# Shaping an antibody to a helix-turn-helix protein

A tryptophan sits one residue from the end of this actinomycete helix-turn-helix domain-containing protein, on a tail beyond its helices. The binder, an antibody Fv, meets that side chain with its light-chain framework, while mainly heavy-chain loops cover the helices and nearby turns.

Target sequence: MADSRAVYSVREVARLLSLSLGSTYALVREGEIPARKLGGRWVIPKKRFHAWLDECTEQPTDEPEGWA

Starting antibody: VH: QVQLVQSGGEVKKPGASVKVSCKASGYTFTKSFMSWVRQAPGQGLEWMGWIWIKFGSTNYEQKFQGRVTMTTDTSTGTAYMELRSLTSDDTAVYYCARDMLNYDDDSVVLTPDVWGQGTTVTVSS VL: DIQLTQSPDSLAVSLGERATINCKSSQSLEDIGIGGSYMAWYQQKPGQPPKLLIYWNTKRHSGVPDRFSGSGSGTDFTLTISSLQAEDVAVYYCQQVSILFSTFGGGTKVDIK

Structure prediction before any mutation:
């Protein structure tokens, strides 16, 4: 069995993103959220989910407003 | 570099609506979340909600549900916040802020890191 | 529903002395099953928007001087200014951050004694 700590459930992803469960399933079915079917249910590999988050947002690299 | 420039101040009557704009530059607009925060005169900061620009998904503070709408125009890099059914309690400076995203295994966290200059909305009869 | 209480409401500190600002939440996010509790801290001067100082409880935002530090976990968080400078006169806010919701503390005004 896959280590459950290596994946999120769809419910866990919905909580993490503040989305409804239904909306989260829709994004999974559409292929937007990286997911795999395992034993008849969707799972979201944590490493792929985090990489997907990194693609969805651009981390700030600019200096904040000056401090002196 | 990264800059958020907001629309000018407005004076409104009770019952009216206001729509504040926030023009972003210096970064990839669609790869961000935008929060809206307000501050009544002499008071602290109040979080209103965020929009996830890539999807147009929103999350509003319960107090504003049904009265607030946050939208974007990705062709101009502009975010909007509309607040309806204004009362004198809505008199405040309204800020847009770009959110920095951080995560661990249990949490995704949005933290306002670049703020617009603020837009003063005054509601008076 | 989470409330943040900042203390004190105002604080006067001599130049070069330590200023300590506390922020207490009514509940931790862990206790209600939502994830970890994370605090951000902001500085705001009159007529200006807030500026981010500390995020992720303890991390200084880029360009923030070393005299600013954040600490705490659970429900009790602290911003410390180790050696107050004249330019640090401002109002300071804590923010409990979560993608699900967010709330700010009421602010602490810091002045020079």
């Amino acid at each position: 069995m896959a280590d459950s700590r290596a994946v999120y459930s769809v419910r866990e992803v919905a909580r993490l993103l503040s989305l409804s469960l239904g909306s989260t399933y829709a994004l999974v079915r559409e292929g937007e959220i990286p997911a795999r079917k395992l034993g008849g249910r969707w799972v979201i590999p944590k490493k792929r989910f985090h990489a997907w988050l990194d693609e969805c947002t651009e981390q700030p690299t600019d200096e904040p407003e000056g401090w002196a | 570099q990264v800059q958020l420039v907001q629309s000018g101040g407005e004076v409104k009557k009770p019952g009216a609506s206001v729509k504040v704009s926030c023009k972003a530059s210096g970064y990839t607009f669609t790869k961000s979340f935008m929060s809206w925060v307000r501050q009544a005169p002499g008071q602290g900061l109040e979080w209103m909600g965020w929009i996830w620009i890539k999807f147009g998904s929103t999350n509003y503070e319960q107090k504003f549900q049904g009265r607030v709408t946050m939208t974007t125009d990705t062709s101009t890099g502009t975010a909007y916040m509309e607040l309806r059914s204004l009362t004198s309690d809505d008199t405040a400076v309204y800020y847009c802020a770009r959110d920095m995203l951080n995560y661990d295994d249990d949490s995704v966290v949005l933290t306002p890191d670049v703020w617009g200059q603020g837009t003063t909305v005054t509601v008076s009869s | 529903d989470i409330q943040l209480t900042q203390s004190p409401d105002s604080l006067a500190v001599s130049l070069g002395e330590r200023a300590t600002i506390n922020c207490k939440s009514s509940q931790s996010l862990e206790d209600i099953g939502i994830g970890g509790s994370y605090m951000a801290w902001y500085q705001q001067k009159p007529g200006q928007p807030p500026k981010l100082l500390i995020y992720w409880n303890t991390k200084r935002h880029s360009g923030v001087p070393d005299r600013f530090s954040g600490s705490g976990s659970g429900t009790d968080f602290t911003l410390t200014i180790s050696s107050l400078q004249a330019e640090d006169v401002a109002v300071y806010y804590c923010q409990q951050v979560s993608i699900l919701f967010s709330t700010f503390g009421g602010g602490t005004k810091v002045d020079i004694k």

All structures and binding changes here are computed, and none has been checked by experiment. H: and L: mark heavy- and light-chain residues, target residues have no prefix, and numbering runs sequentially along each chain. Each mutant is built from and compared with the reference, the best design so far.

## Asparagine at H:106

With asparagine in place of H:Asp106, the antibody is predicted to grip the target better. Both versions of this CDR-H3 residue hydrogen-bond to Arg15 through their backbone, so the contacts do not explain the gain. Removing a charge from a run of aspartates may ease repulsion within the loop. This mutant becomes the reference.

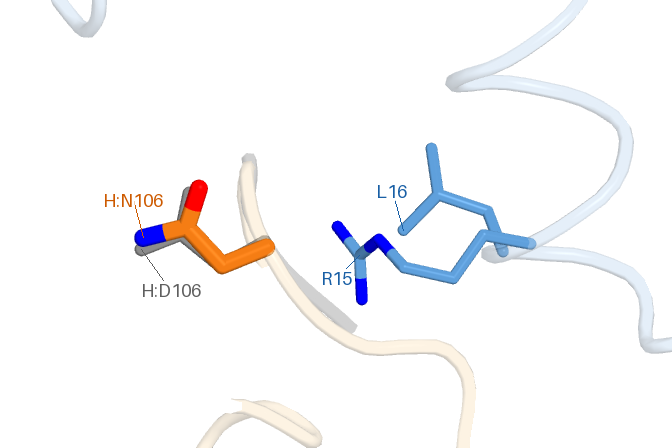
Asparagine in place of H:Asp106 near Arg15 and Leu16, with the old side chain gray, the new one orange and target residues blue. Each close-up shows one of several predicted models, with close polar atoms joined by dashes; only those that persist from model to model count as bonds in the text.

## Valine at H:55, leucine at H:104

The mutant with valine in place of H:Phe55 and leucine in place of H:Asp104 is predicted to bind far worse. In the reference, the CDR-H2 phenylalanine rests against Leu27, Glu32 and Trp52, while the CDR-H3 aspartate only grazes Tyr8 and His50. The mutant yields no reliable model of the complex. Losing the ring is a plausible cause, but neither swap is tested alone.

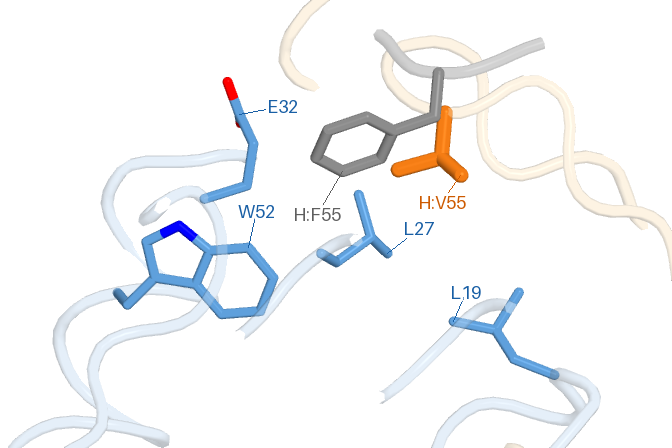
Valine in place of H:Phe55, with Leu19, Leu27, Glu32 and Trp52.

## Lysine at H:27, threonine at H:50

Modelling suggests that lysine in place of H:Tyr27, together with threonine in place of H:Trp50, greatly diminishes binding. The CDR-H1 tyrosine brushes Glu58 and the CDR-H2 tryptophan lies against Ser18; neither replacement keeps a stable target contact. Such large aromatics may also support their own loops, though the blame cannot be divided.

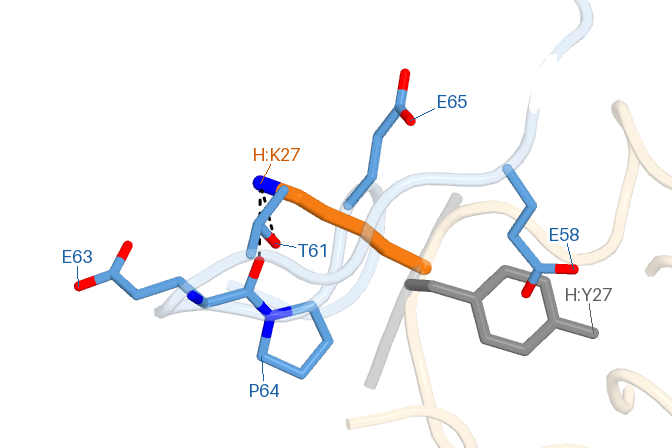
Lysine in place of H:Tyr27, with Glu58, Thr61, Glu63, Pro64 and Glu65.

## Leucine at H:59, aspartate at L:100

Leucine in place of H:Asn59 and aspartate in place of L:Leu100 are together expected to weaken binding. The CDR-H2 asparagine hydrogen-bonds to Ser18, which a leucine side chain cannot do, and the CDR-L3 leucine packs against the same serine. Both replacements barely reach it. L:Ile34 gains packing on Arg15, but H:Asn106 loses its bond there.

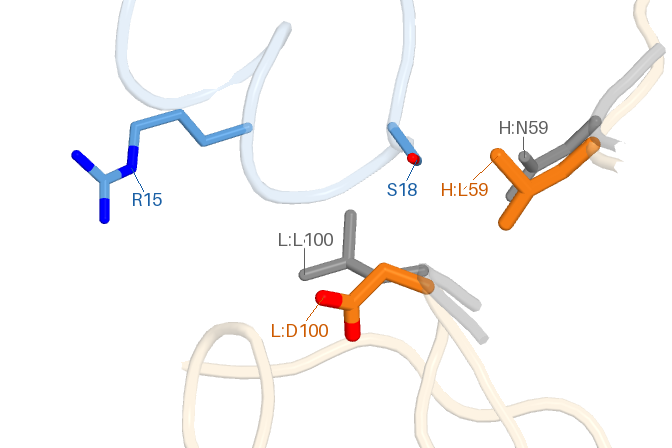
Aspartate in place of L:Leu100 and leucine in place of H:Asn59, with Arg15 and Ser18.

## Phenylalanine at H:103

For phenylalanine in place of H:Tyr103, predicted binding is down. This CDR-H3 tyrosine lies along His50, Leu53 and Asp54, hydrogen-bonding to Asp54 and the His50 backbone. Phenylalanine still packs on His50 and Asp54 but forms neither bond, and the antibody shifts, trading contacts elsewhere. The hydroxyl appears to fix the ring against this helix.

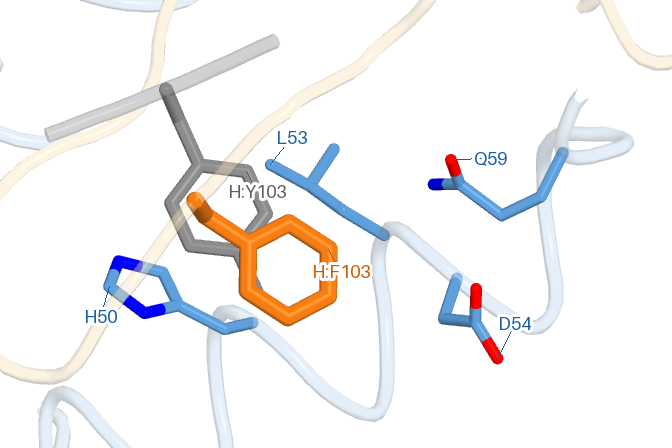
Phenylalanine in place of H:Tyr103, with His50, Leu53, Asp54 and Gln59.

## Leucine at L:34, methionine at L:99

With leucine in place of L:Ile34 and methionine in place of L:Ile99, the modelled grip improves. In CDR-L1, leucine skims Arg15 just as isoleucine does. In CDR-L3, methionine keeps the packing on Leu17 but gives up Ser18, as does neighboring L:Leu100. A flexible hydrophobic chain may suit Leu17, but the contacts show no clear cause, and neither swap can take sole credit. Both enter the reference.

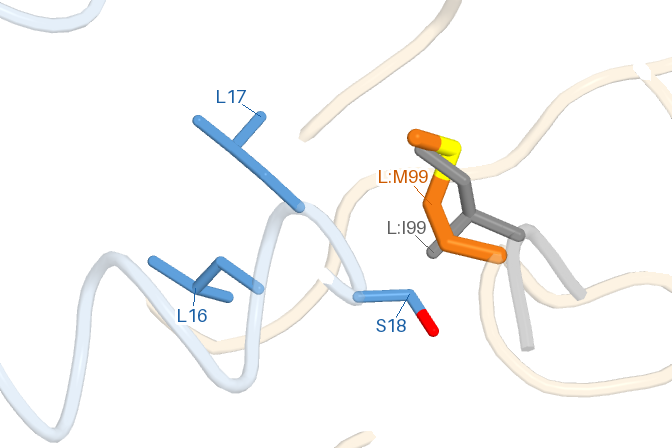
Methionine in place of L:Ile99, with Leu16, Leu17 and Ser18.

## Valine at L:100

The mutant with valine in place of L:Leu100 is predicted to be about equivalent to the reference. Either side chain only just touches Ser18, so shortening it probably costs little. A hydrogen bond from L:Ser62 to the Asp62 backbone also disappears, without evident penalty. Leucine stays.

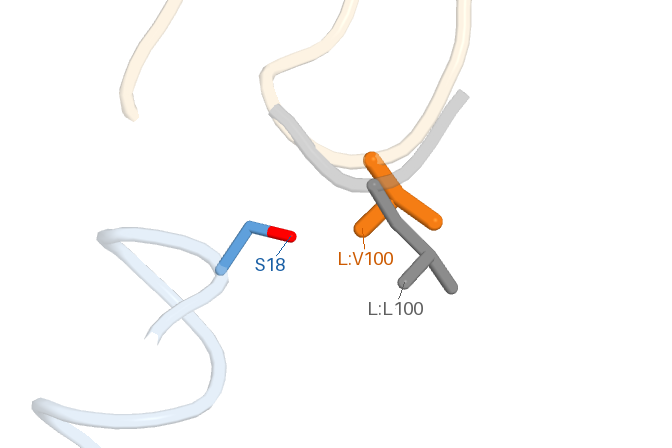
Valine in place of L:Leu100, beside Ser18.

## Asparagine at H:31

According to the model, asparagine in place of H:Lys31 likely diminishes binding. The CDR-H1 lysine lies across Cys56, Thr57 and Glu58, and its backbone hydrogen-bonds to that of Glu58. Asparagine retains only Cys56, and the L:Ser62 bond is lost as well. Lysine's long chain probably helps hold this segment in position, and its charge suits the acidic surroundings.

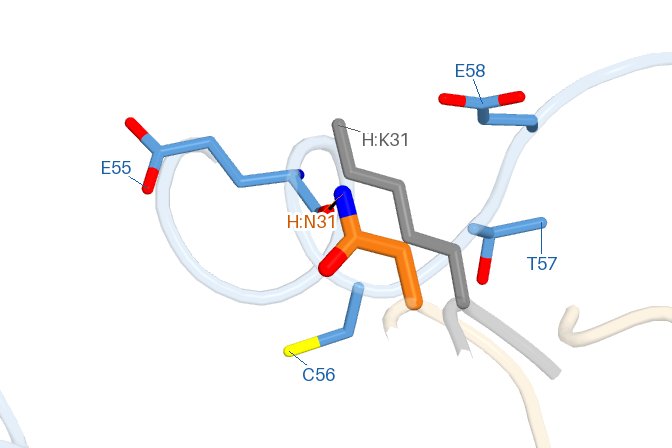
Asparagine in place of H:Lys31, with Glu55, Cys56, Thr57 and Glu58.

## Asparagine at L:62

Asparagine in place of L:Ser62 is expected to leave binding essentially unchanged. The CDR-L2 serine touches Asp62 and bonds to its backbone, whereas asparagine rests on Glu63 and Pro64. This stretch of tail seems to accept either arrangement, and the reference keeps serine.

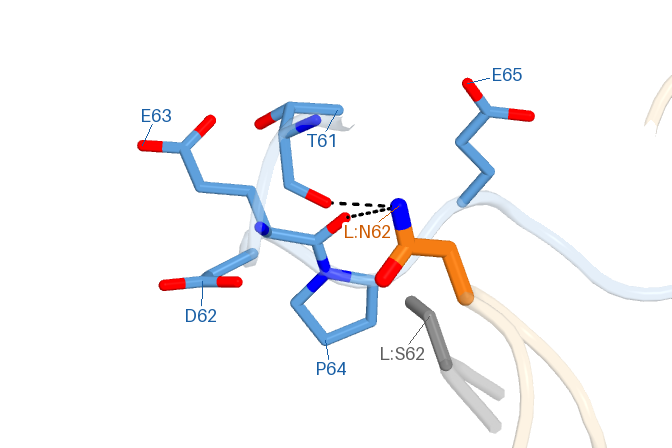
Asparagine in place of L:Ser62, with the target from Thr61 to Glu65.

## Aspartate at H:103

For aspartate in place of H:Tyr103, computed binding is sharply down. Tyrosine packs on His50, Leu53 and Asp54 and hydrogen-bonds to Asp54, but the mutant has no dependable docked structure. Aspartate removes the ring and would bring a negative charge toward Asp54. Taken with the milder phenylalanine result, this suggests that both ring and hydroxyl contribute.

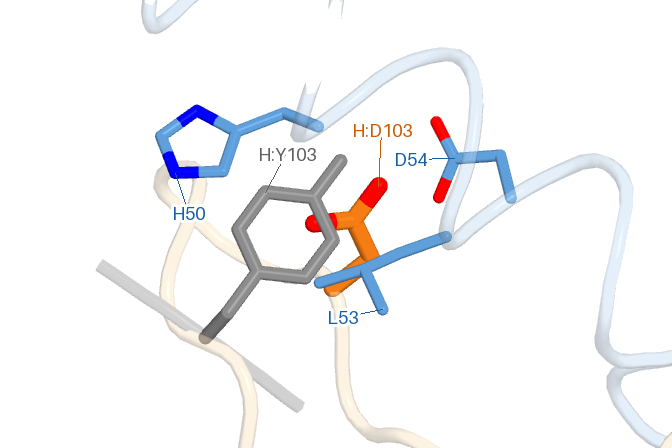
Aspartate in place of H:Tyr103, laid onto the reference's pose, with His50, Leu53 and Asp54.

## Phenylalanine at H:27, serine at H:55

With phenylalanine in place of H:Tyr27 and serine in place of H:Phe55, the predicted grip is far worse. H:27 loses its faint touch on Glu58. Serine barely reaches Leu27 and leaves Glu32 and Trp52 uncovered. Elsewhere, H:Lys31 and H:Phe33 let go of Thr57, and the backbone bond from H:Lys31 to Glu58 breaks. A small residue at H:55 again accompanies a large loss, although H:27 has now changed in two such mutants as well.

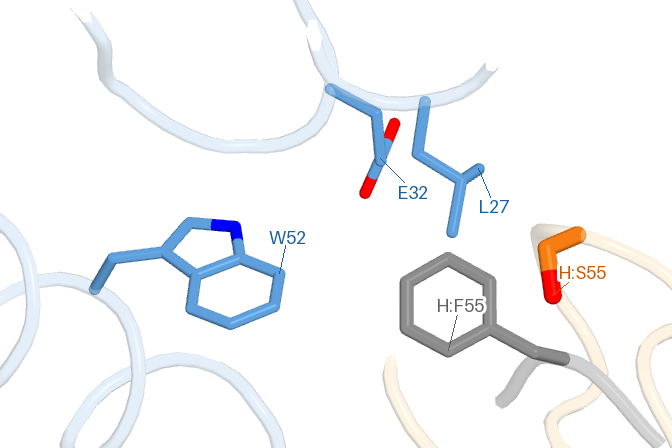
Serine in place of H:Phe55, with Leu27, Glu32 and Trp52.

## Tyrosine at H:33

The mutant with tyrosine in place of H:Phe33 is computed to bind far worse. The CDR-H1 phenylalanine packs on Thr57, whereas tyrosine only grazes Thr57 and Leu17. The antibody shifts, and the L:Ser62 bond is lost. The added hydroxyl presumably finds too little room, or no partner to repay its burial.

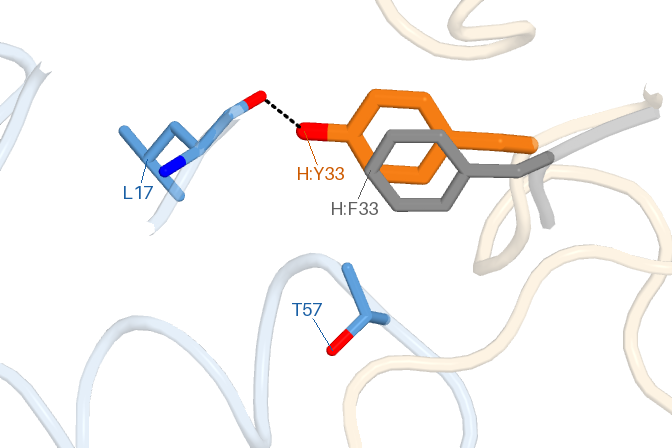
Tyrosine in place of H:Phe33, with Leu17 and Thr57.

## Phenylalanine at H:52

The model indicates that phenylalanine in place of H:Trp52 likely enhances binding. The CDR-H2 tryptophan contacts Leu17, Cys56 and the target's own Trp52; phenylalanine sits against Leu17 and Leu53. Around it, H:Phe33 gains Leu53, H:Trp50 gains Leu17, and H:Lys31 bonds to the Glu55 backbone. Meanwhile H:Phe55 leaves Glu32, H:Leu101 leaves Thr57 and H:Tyr103 leaves Leu53. The smaller ring may let neighboring aromatics close around the leucines. This mutant becomes the reference.

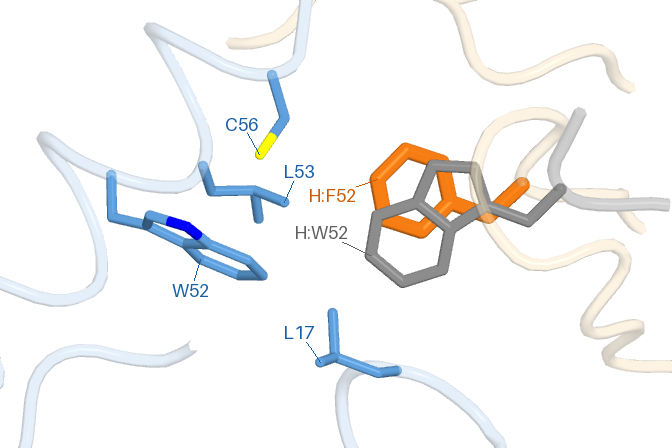
Phenylalanine in place of H:Trp52, with the target's Leu17, Trp52, Leu53 and Cys56.

## Valine at H:33, phenylalanine at L:34

Valine in place of H:Phe33, with phenylalanine in place of L:Leu34, is expected to leave binding about the same. Valine gives up the packing on Leu53 and Thr57. L:Leu34 by now covers Tyr8, Glu12, Arg15 and Leu16, and phenylalanine keeps all but Tyr8. New packing, including H:Phe55 on Leu17 and H:Val108 on Leu53, may compensate. H:33 seems to tolerate shrinking better than an added hydroxyl, though the second swap could mask a cost. Neither is kept.

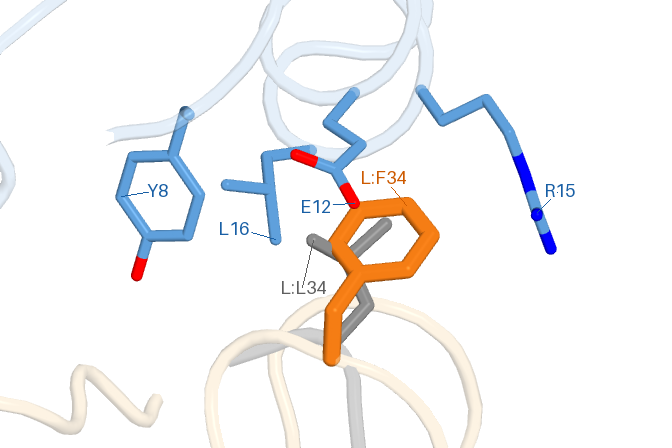
Phenylalanine in place of L:Leu34, with Tyr8, Glu12, Arg15 and Leu16.

## Asparagine at L:61

For asparagine in place of L:His61, predicted binding is flat. Neither side chain at this CDR-L2 position holds a lasting contact with the target, which probably explains the indifference. Histidine stays.

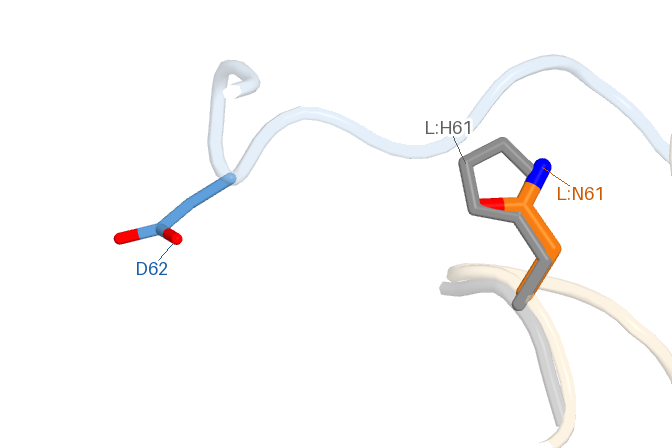
Asparagine in place of L:His61, near Asp62.

## The resulting antibody

The best design overall carries H:Phe52, H:Asn106, L:Leu34 and L:Met99. It is predicted to bind far better than the starting antibody, and its interface is modelled with confidence.

Final antibody: VH: QVQLVQSGGEVKKPGASVKVSCKASGYTFTKSFMSWVRQAPGQGLEWMGWIFIKFGSTNYEQKFQGRVTMTTDTSTGTAYMELRSLTSDDTAVYYCARDMLNYDDNSVVLTPDVWGQGTTVTVSS VL: DIQLTQSPDSLAVSLGERATINCKSSQSLEDIGLGGSYMAWYQQKPGQPPKLLIYWNTKRHSGVPDRFSGSGSGTDFTLTISSLQAEDVAVYYCQQVSMLFSTFGGGTKVDIK

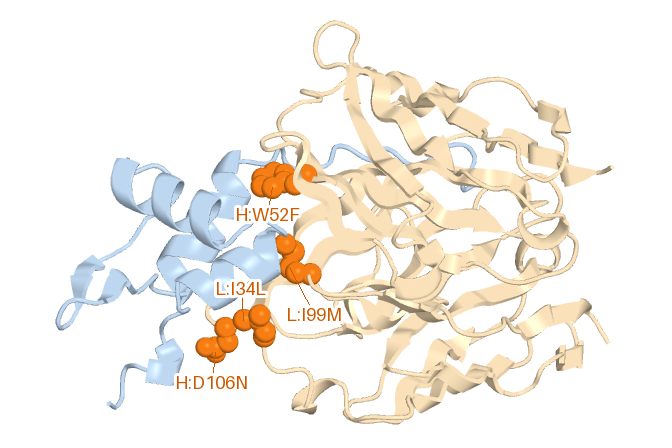
The whole final complex, with the target pale blue, the antibody pale orange and side chains that differ from the start as orange spheres.

## What this target wants

The predictions favor aromatic cover for the hydrophobic surface around Leu17 and Leu53, with phenylalanine preferred to tryptophan at H:52. H:Trp50 and H:Phe55, the latter against Leu19, Leu27 and Trp52, look worth keeping, although the evidence comes only from paired swaps.

Along the edge, the models prefer tyrosine at H:103, with its ring on His50 and a hydrogen bond to Asp54, and lysine at H:31, beside the stretch from Glu55 to Glu58. They favor neutral asparagine over aspartate at H:106 and, as a pair, L:Leu34 and L:Met99, both of which end up against Leu16. The light-chain framework still cradles Trp67, a contact no swap tests directly, while L:61, L:62 and L:100 accept the conservative changes tried.

The predictions argue against a hydroxyl on the H:33 ring, an acid or a bare phenyl ring at H:103, and a short amide at H:31. With less certainty, they also discourage small side chains at H:50 and H:55 and replacing H:Tyr27.